# Shaping a helical minibinder against a RelE/ParE family toxin

A protein surface that mixes aromatic rings with charged side chains asks two things of a binder: cover the nonpolar patches, and leave the neighbouring charges with water or a suitable partner. The target here presents such a surface, formed mainly by helices with a strand at one edge. It is a type II toxin-antitoxin system toxin of the RelE/ParE family from an unclassified Flavobacterium, and the sequence may represent one domain of the protein.

Target sequence: MKIKFSKIAQLEYEEIIYYLYDNFGKEKATKFSDLLKQNLKQVKQFPESFSFFQNTDKRKFMVNPYITVIYYVNKDLECVEILNFWFNRSNPEVLLQHL

Starting design, a 90-residue minibinder: DEFREALRAIEEMDPDEVEDALTVMELLMDVNPLYADDPLFQALYEALEEKRARMSRGGRRRSRRERRRRWRRFFRRARRMVDREERRRQ

Predicted structure:
Amino acid sequence: MKIKFSKIAQLEYEEIIYYLYDNFGKEKATKFSDLLKQNLKQVKQFPESFSFFQNTDKRKFMVNPYITVIYYVNKDLECVEILNFWFNRSNPEVLLQHL
Amino acid sequence: DEFREALRAIEEMDPDEVEDALTVMELLMDVNPLYADDPLFQALYEALEEKRARMSRGGRRRSRRERRRRWRRFFRRARRMVDREERRRQ
Repeated sequence: MKIKFSKIAQLEYEEIIYYLYDNFGKEKATKFSDLLKQNLKQVKQFPESFSFFQNTDKRKFMVNPYITVIYYVNKDLECVEILNFWFNRSNPEVLLQHL
Repeated sequence: DEFREALRAIEEMDPDEVEDALTVMELLMDVNPLYADDPLFQALYEALEEKRARMSRGGRRRSRRERRRRWRRFFRRARRMVDREERRRQ
């Protein structure tokens, strides 16, 4: 299947990269990207391997304890749509306060 | 235009800015086909590689705060460039 990013997901990904790079350096930003790529390989090969997001037809996976990806499997178009990147159960402002 | 402005910004970068820009461009291209498949974005990446090859290791460096500001401006411009190209295709 193909991977497509929503416009919002593209912006959220970019802001996460910028945030990690600015606050933690290139090693942390690169690690996030590497982990994300591993997750995307699994989703591309096995699109339905991750659990559903709440009571919706969307699915989710965690890249790390702080970042969750929401996606939708569009079988008609044979693509996986990456919808959002979210900070899981952590307030971004709280995370910044501990750094 | 945004592409020409981005090329001018590259010529003014110090070595740390060039390395940071290359790293971030690679991270964007790794996951986002919009960047990876955009020929102007690829041309900026190539321009950065050429700049790196021309630079000596010595020389003056900007402060981290100043580099961060310039770096953010550069990527905001690059995003506008890629978005404009996407709209043209639609």

All structures and outcomes are computed rather than measured, with each change in binding reflecting how a structure prediction model rates that variant's interface.

In the starting design, binder helix 2 lies across the target's Tyr13, Ile17 and Tyr21. Binder helix 5 runs past the target's Lys7, Glu14, Glu15, Tyr18 and Asp22. Each trial makes one mutation in the best design so far and is compared with that design.

## Helix 5 and the target's acidic residues

Trial 1 puts histidine in place of Arg72, in binder helix 5, and is predicted to be harmless. The arginine forms salt bridges with the target's Glu15 and Asp22 and rests against Tyr18. Histidine gives up the salt bridges but still touches Tyr18 and hydrogen-bonds to Asp22. A positive charge therefore seems optional here. With no gain to keep, the starting design remains the best design so far.

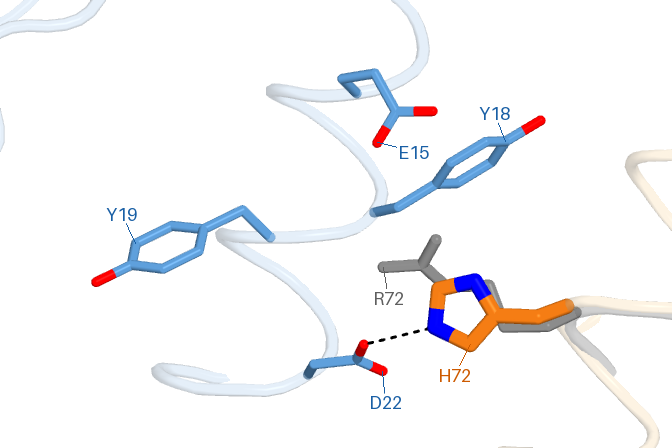
Histidine in place of binder Arg72 near target Glu15, Tyr18 and Asp22, with the old side chain gray, the new one orange and the target's residues blue. Here and below, any dashes link polar atoms that lie close in one sampled model; the text goes by what most predictions agree on, which may be fewer bonds.

In trial 2, lysine in place of Arg79, further along the same helix, is predicted to impair binding. Arginine hydrogen-bonds to the target's Gln10, lies along Glu14 and forms a salt bridge with it. Lysine retains only the salt bridge. Elsewhere, binder Asp20 gains a salt bridge to target Lys26, while those from binder Arg72 to Glu15 and from binder Asp83 to Lys7 disappear. Charge alone appears insufficient: arginine's broad, flat guanidinium group can engage several neighbours in a way that lysine's small amino group cannot. Arg79 stays.

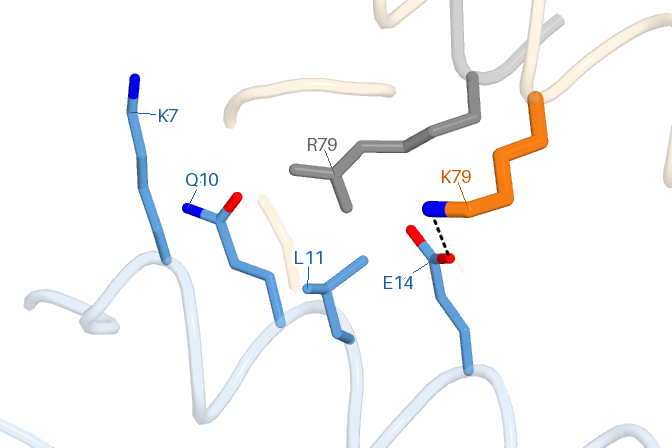
Lysine in place of binder Arg79, shown with target Lys7, Gln10, Leu11 and Glu14.

## Helix 2 and the opposite end of the site

Trial 3 introduces aspartate in place of Leu27, in binder helix 2, and the variant is far less likely to bind, by the model. Leucine sits against the target's Ile17, Ala29 and Thr30, with a backbone hydrogen bond to Tyr13. With aspartate, the model cannot place the binder reliably, so no new contacts can be described. A likely cause is the cost of stripping water from a carboxylate in largely nonpolar surroundings. The mutation is discarded.

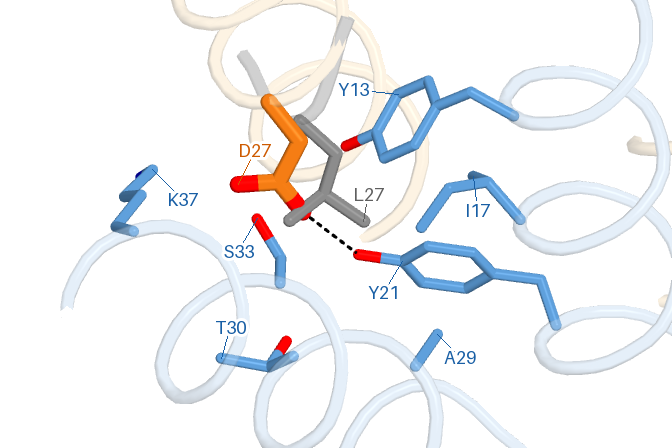
Aspartate in place of binder Leu27, shown with target Tyr13, Ile17, Ala29 and Thr30.

Trial 4, with asparagine in place of Asp83 toward the end of helix 5, is predicted to improve binding greatly. Aspartate forms a salt bridge with the target's Lys7, whereas asparagine hydrogen-bonds to Gln10. The amide is similar in size to the carboxylate but can donate hydrogen bonds as well as accept them, which may suit a glutamine partner. Binder Arg79 also no longer sits close to the like charge of Lys7, and binder Val24 and Asn32 come into contact with target Ile17 and Phe5, although a few other contacts lapse. The benefit may thus include a better seating of the whole binder. This variant becomes the best design so far.

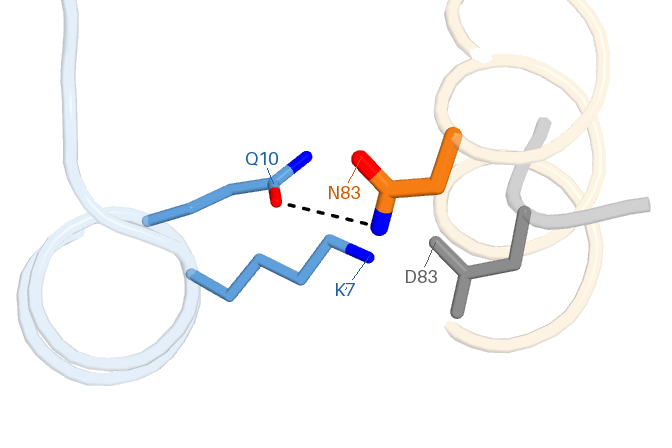
Asparagine in place of binder Asp83, shown with target Lys7 and Gln10.

For trial 5, aspartate in place of Thr23 in helix 2 leaves predicted binding about the same. Threonine touches the target's Tyr21 and Lys26. Aspartate keeps both contacts and adds a hydrogen bond to Tyr21 and a salt bridge to Lys26, while binder Val24 shifts from target Ile17 to Tyr18. The new polar bonds may do little more than replace those the same groups would make with water. Thr23 is retained.

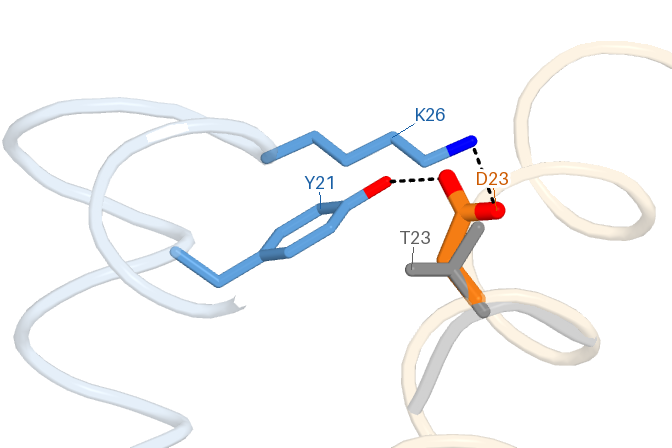
Aspartate in place of binder Thr23, shown with target Tyr21 and Lys26.

With threonine in place of Asp20, earlier in helix 2, the design in trial 6 is predicted to bind much more weakly. Aspartate lies against the target's Tyr21 and hydrogen-bonds to it. Threonine still touches the ring but forms no such bond, and the binder shifts on the target. Binder Thr23 and Val24 leave Tyr21, Thr23 also leaves Lys26, and binder Val24 and Leu27 settle against Tyr13. The loss seems to involve the placement of the whole helix, which a neutral side chain branched close to the backbone may support poorly. The mutation is not kept.

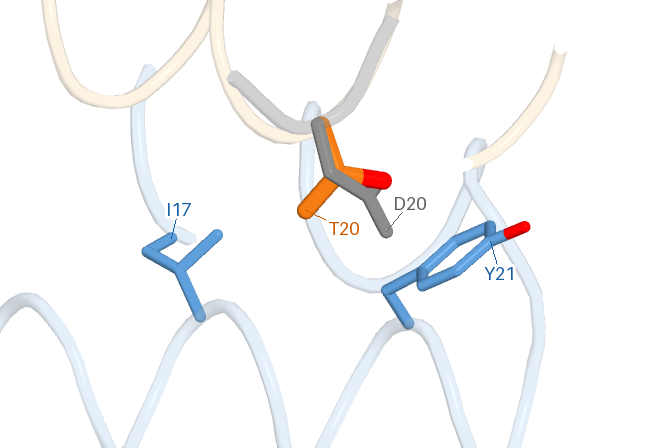
Threonine in place of binder Asp20, with the old binder laid onto the new pose and target Ile17 and Tyr21 drawn.

Trial 7 places methionine in place of Leu27 in helix 2 and is predicted to be harmless. In the best design so far, leucine touches the target's Ile17, Ala29, Thr30 and Ser33 and makes the backbone hydrogen bond to Tyr13. Methionine preserves all of this and also reaches Tyr21. A flexible nonpolar chain apparently fills the space as well as leucine does, but the added reach brings no advantage, and leucine stays.

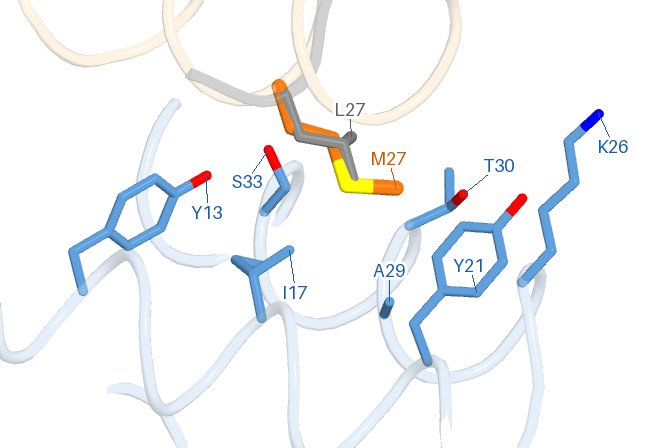
Methionine in place of binder Leu27, shown with target Tyr13, Ile17, Tyr21, Ala29, Thr30 and Ser33.

In trial 8, valine in place of Leu27 is predicted to be very harmful. Valine still touches the target's Ile17 and Ser33, but it falls short of Ala29 and Thr30, and the backbone hydrogen bond to Tyr13 is lost. Binder Pro33 also parts from target Ile3. Taken with aspartate and methionine, this suggests that position 27 needs both nonpolar character and enough length to span the patch. Leu27 is again retained.

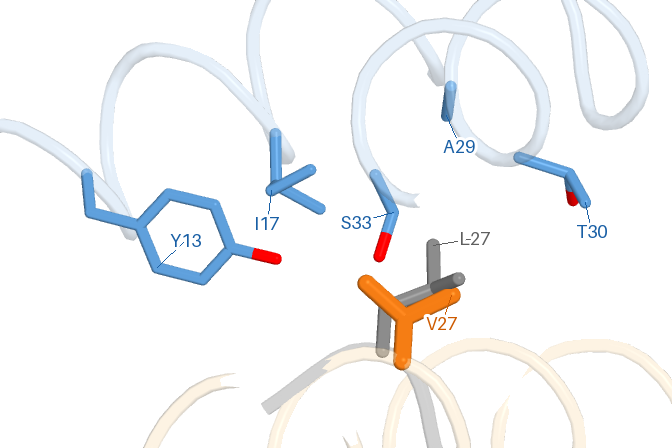
Valine in place of binder Leu27, shown with target Tyr13, Ile17, Ala29, Thr30 and Ser33.

## Charged positions facing the target's first helical stretch

Trial 9 reverses a charge in helix 5 with glutamate in place of Arg68, and predicted binding is essentially unchanged. Arginine touches the target's Asp22 and forms a salt bridge with it. Glutamate stays in contact, now setting one negative charge beside another. The contacts alone would suggest a penalty, so this pair may be exposed enough for water to screen it. The mutation is not carried forward.

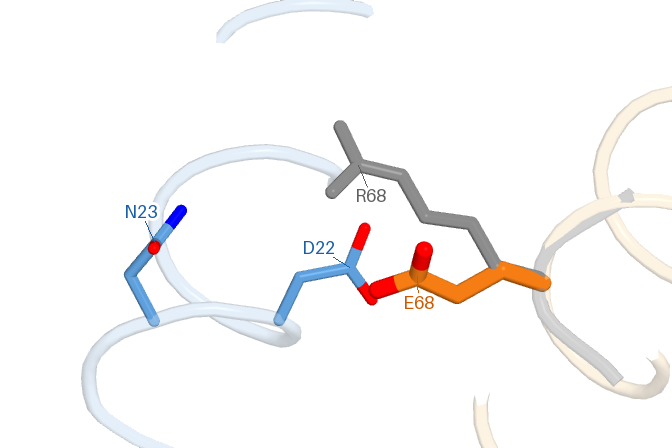
Glutamate in place of binder Arg68, shown with target Asp22 and Asn23.

Glutamine in place of Arg79, in helix 5, makes the design in trial 10 far less likely to bind, by the model. At this stage the arginine rests on the target's Gln10 and forms its salt bridge with Glu14. Glutamine hydrogen-bonds to Gln10 and touches Leu11 but loses Glu14. Binder Tyr35 also loses a hydrogen bond to Gln10, and binder Trp71 leaves target Tyr21. Lysine keeps the charge and glutamine offers hydrogen bonding, yet neither matches arginine, which suggests that the position benefits from charge and shape together. Arg79 remains.

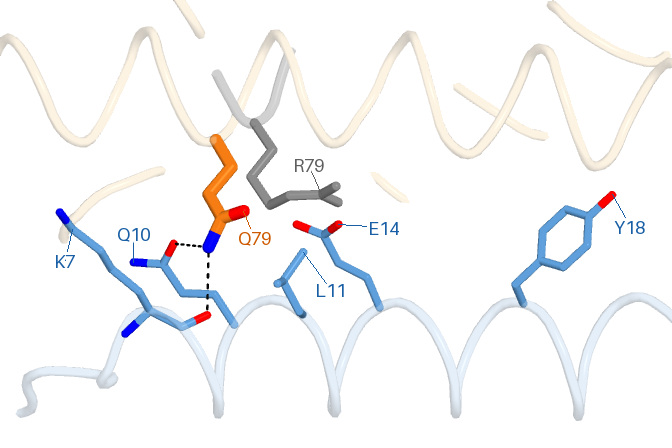
Glutamine in place of binder Arg79, shown with target Gln10, Leu11 and Glu14.

Trial 11, glutamate in place of Asp20 in helix 2, is predicted to improve binding. Glutamate stays against the target's Tyr21, but lacks aspartate's hydrogen bond and approaches the like charge of Asp22. The gains appear in binder helix 5, where Arg64 hydrogen-bonds to target Asn23, Arg68 meets Tyr18 and Arg79 meets Leu11. Binder Val24 and Val31 lose contact with target Tyr21 and Lys37, respectively.

The local contacts do not explain this result. Because glutamate also lacks the hydrogen bond to Tyr21, losing that bond cannot by itself account for the threonine outcome. An acidic side chain without a branch next to the backbone may be what suits this position, and glutamate generally favors a helix more than aspartate does. The design with Glu20 and Asn83 becomes the best design so far.

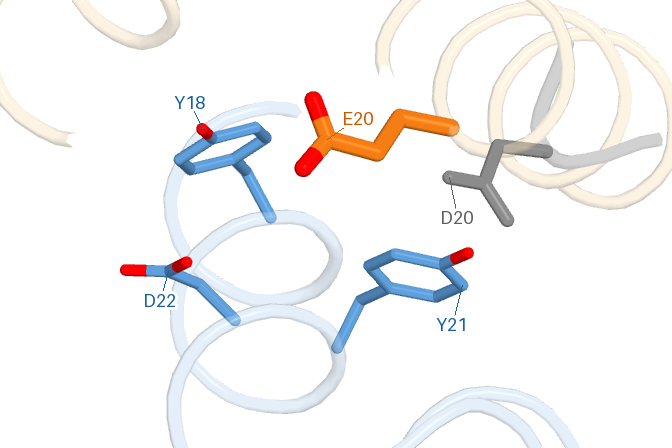
Glutamate in place of binder Asp20, shown with target Tyr18, Tyr21 and Asp22.

## Helix 2 and the turn into helix 3

In trial 12, aspartate in place of Asn32, in the loop after helix 2, is predicted to be harmless. Both side chains lie against Phe5 in the target's strand. Their shapes are nearly identical, and the added charge can presumably remain in water. Asn32 is kept.

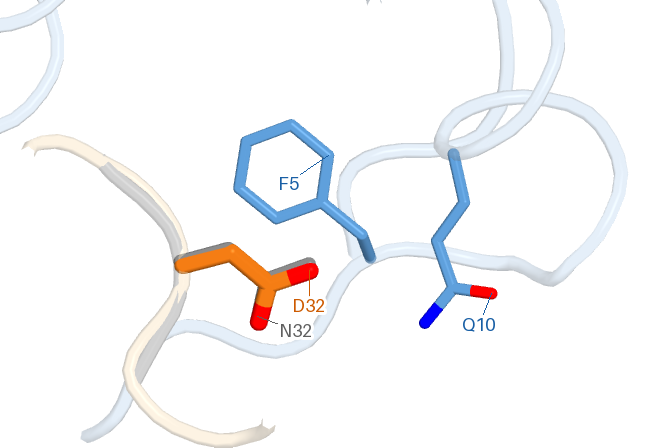
Aspartate in place of binder Asn32, shown with target Phe5 and Gln10.

Trial 13 tests phenylalanine in place of Leu28 in helix 2, and the variant is about as likely to bind, by the model. Leucine touches the target's Tyr13 and Glu14, and the larger ring extends this to Ile17 and Tyr18. Binder Val24 regains target Tyr21, but binder Arg64 loses its salt bridge with Asp22. There is evidently room for the ring in the modelled complex, though gains and losses may cancel. Leucine stays.

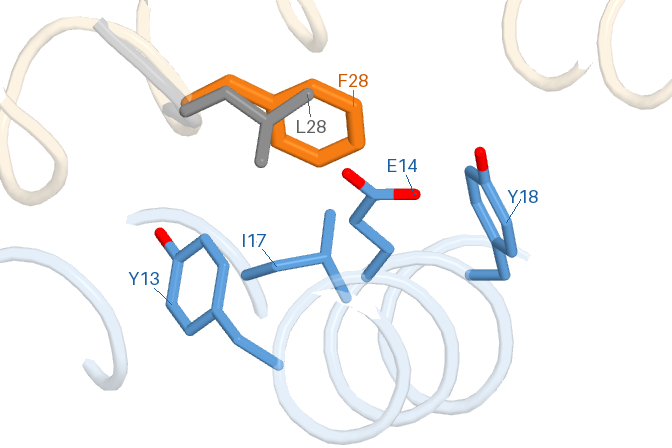
Phenylalanine in place of binder Leu28, shown with target Tyr13, Glu14, Ile17 and Tyr18.

With glutamate in place of Leu34, in helix 3, trial 14 shows no appreciable change in predicted binding. Leucine only grazes the target's Gln10. Glutamate hydrogen-bonds to that residue and forms a salt bridge with Lys4. As at position 23, extra polar bonds bring no net benefit, perhaps because water competes well at the edge of the site. The mutation is set aside.

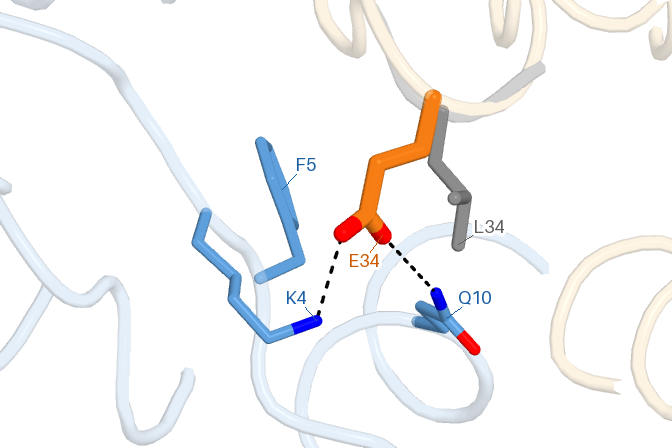
Glutamate in place of binder Leu34, shown with target Lys4, Phe5 and Gln10.

## Helix 5 and the outer helices

Trial 15 has glutamine in place of Arg72 in helix 5 and is predicted to be harmless. Arginine now forms a salt bridge only with the target's Glu15, and glutamine makes no lasting contact with the target. This agrees with the histidine result and suggests that the salt bridge contributes little. The best design so far keeps Arg72.

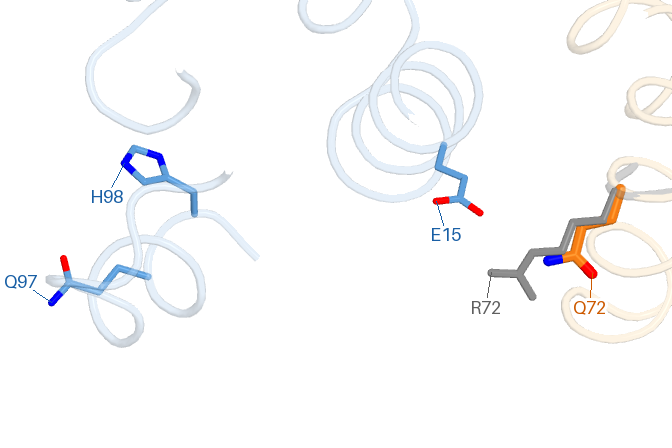
Glutamine in place of binder Arg72, shown with target Glu15, Gln97 and His98.

In trial 16, aspartate in place of Glu2, at the start of helix 1, leaves predicted binding about where it was. Neither residue is in steady contact with the target, and the charge is conserved. Binder Arg87 moves near the like charge of target Lys7 without evident cost. The mutation is not adopted.

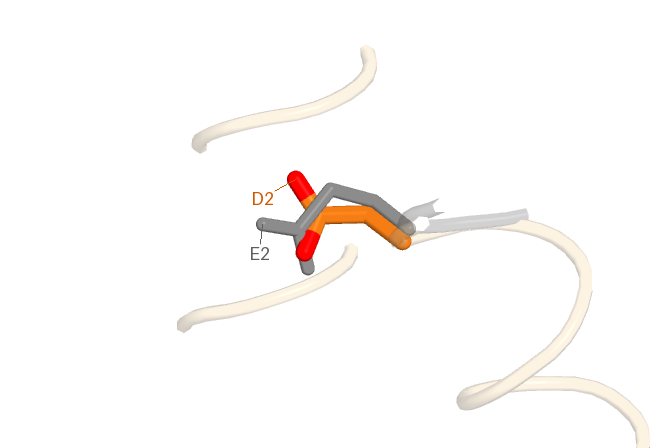
Aspartate in place of binder Glu2, with no target residue close enough to be drawn.

Trial 17 puts methionine in place of Asn83 in helix 5 and is predicted to impair binding severely. Asparagine touches the target's Lys7 and hydrogen-bonds to Gln10, whereas methionine keeps only the Lys7 contact. Binder Asn32 picks up a hydrogen bond to Gln10, and binder Glu86 loses its salt bridge with target Lys4. Methionine is neutral too, so removing aspartate's charge is unlikely to be the whole reason for asparagine's advantage. Of the residues tried here, only asparagine bonds to Gln10, which points to the amide itself. Asn83 is retained.

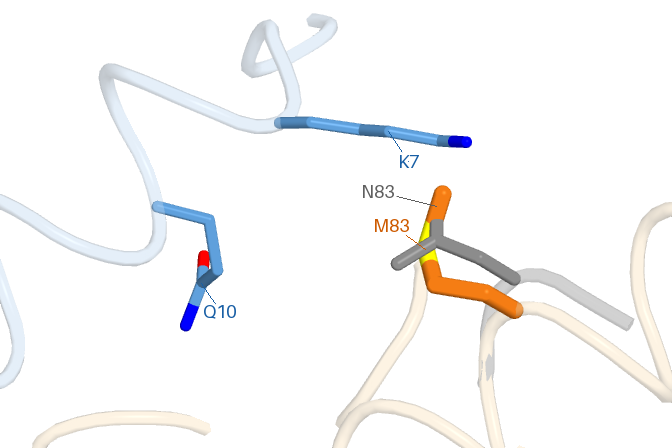
Methionine in place of binder Asn83, shown with target Lys7 and Gln10.

For trial 18, aspartate in place of Glu11 in helix 1 is predicted to be neutral for binding. Neither side chain holds a contact with the target. Binder Glu20 gains a hydrogen bond to target Tyr18 and binder Val31 touches Lys37, but these distant adjustments do not alter the outcome. Glu11 stays.

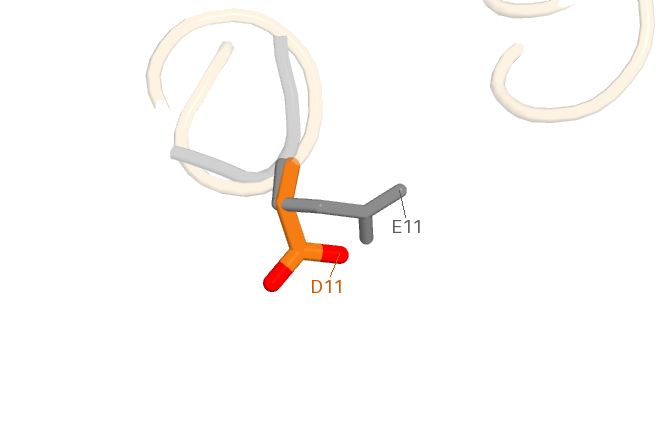
Aspartate in place of binder Glu11, with no target residue close enough to be drawn.

Threonine in place of Arg54, in helix 4, is predicted to be harmless in trial 19. The mutation removes a charge and shortens the side chain, but neither residue engages the target, which probably explains the tolerance. It is not carried forward.

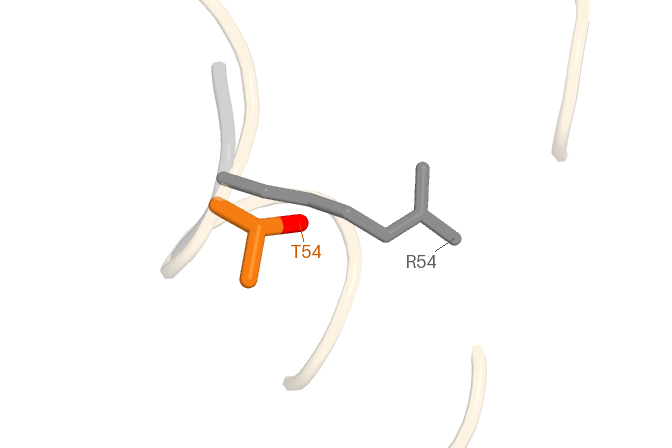
Threonine in place of binder Arg54, with no target residue close enough to be drawn.

## The resulting complex

The best design overall comes from trial 11 and carries asparagine in place of Asp83 and glutamate in place of Asp20. It is predicted to bind far more tightly than the starting design, and the model is confident of its interface.

Final design: DEFREALRAIEEMDPDEVEEALTVMELLMDVNPLYADDPLFQALYEALEEKRARMSRGGRRRSRRERRRRWRRFFRRARRMVNREERRRQ

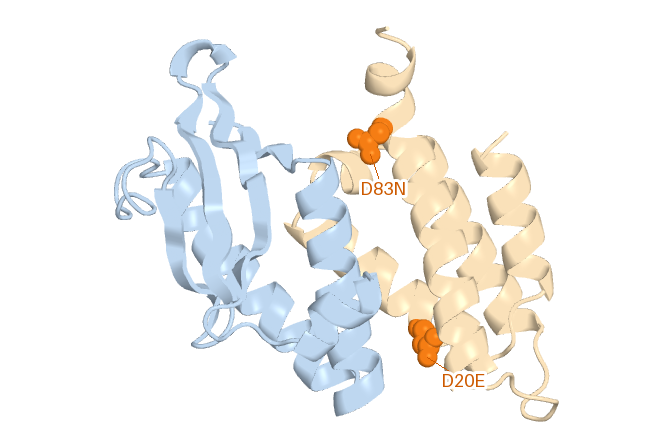
The whole final complex, with the target pale blue, the binder pale orange and the side chains that differ from the start shown as orange spheres.

## What this target wants from a binder

The predictions favor a nonpolar face on binder helix 2. Position 27 needs a long hydrophobic side chain, leucine or methionine, that spans the target's Ile17, Ala29 and Thr30. Position 28 accepts leucine or phenylalanine against target Tyr13 and Glu14. At position 20, beside target Tyr21, glutamate is preferred to aspartate. Binder Val31, Tyr35 and Trp71 also line the modelled interface, but their importance is untested.

On helix 5, the predictions favor arginine at position 79, paired with the target's Glu14 and lying against Gln10, and asparagine at position 83, hydrogen-bonded to Gln10. Other charge pairs appear to matter less: salt bridges added at binder positions 23 and 34, or removed at 68 and 72, leave predicted binding about the same, as do the mutations tried away from the site.

The choices to avoid, by the model, are a short or charged side chain such as valine or aspartate at position 27, threonine at 20, lysine or glutamine at 79, and methionine or the original aspartate at 83.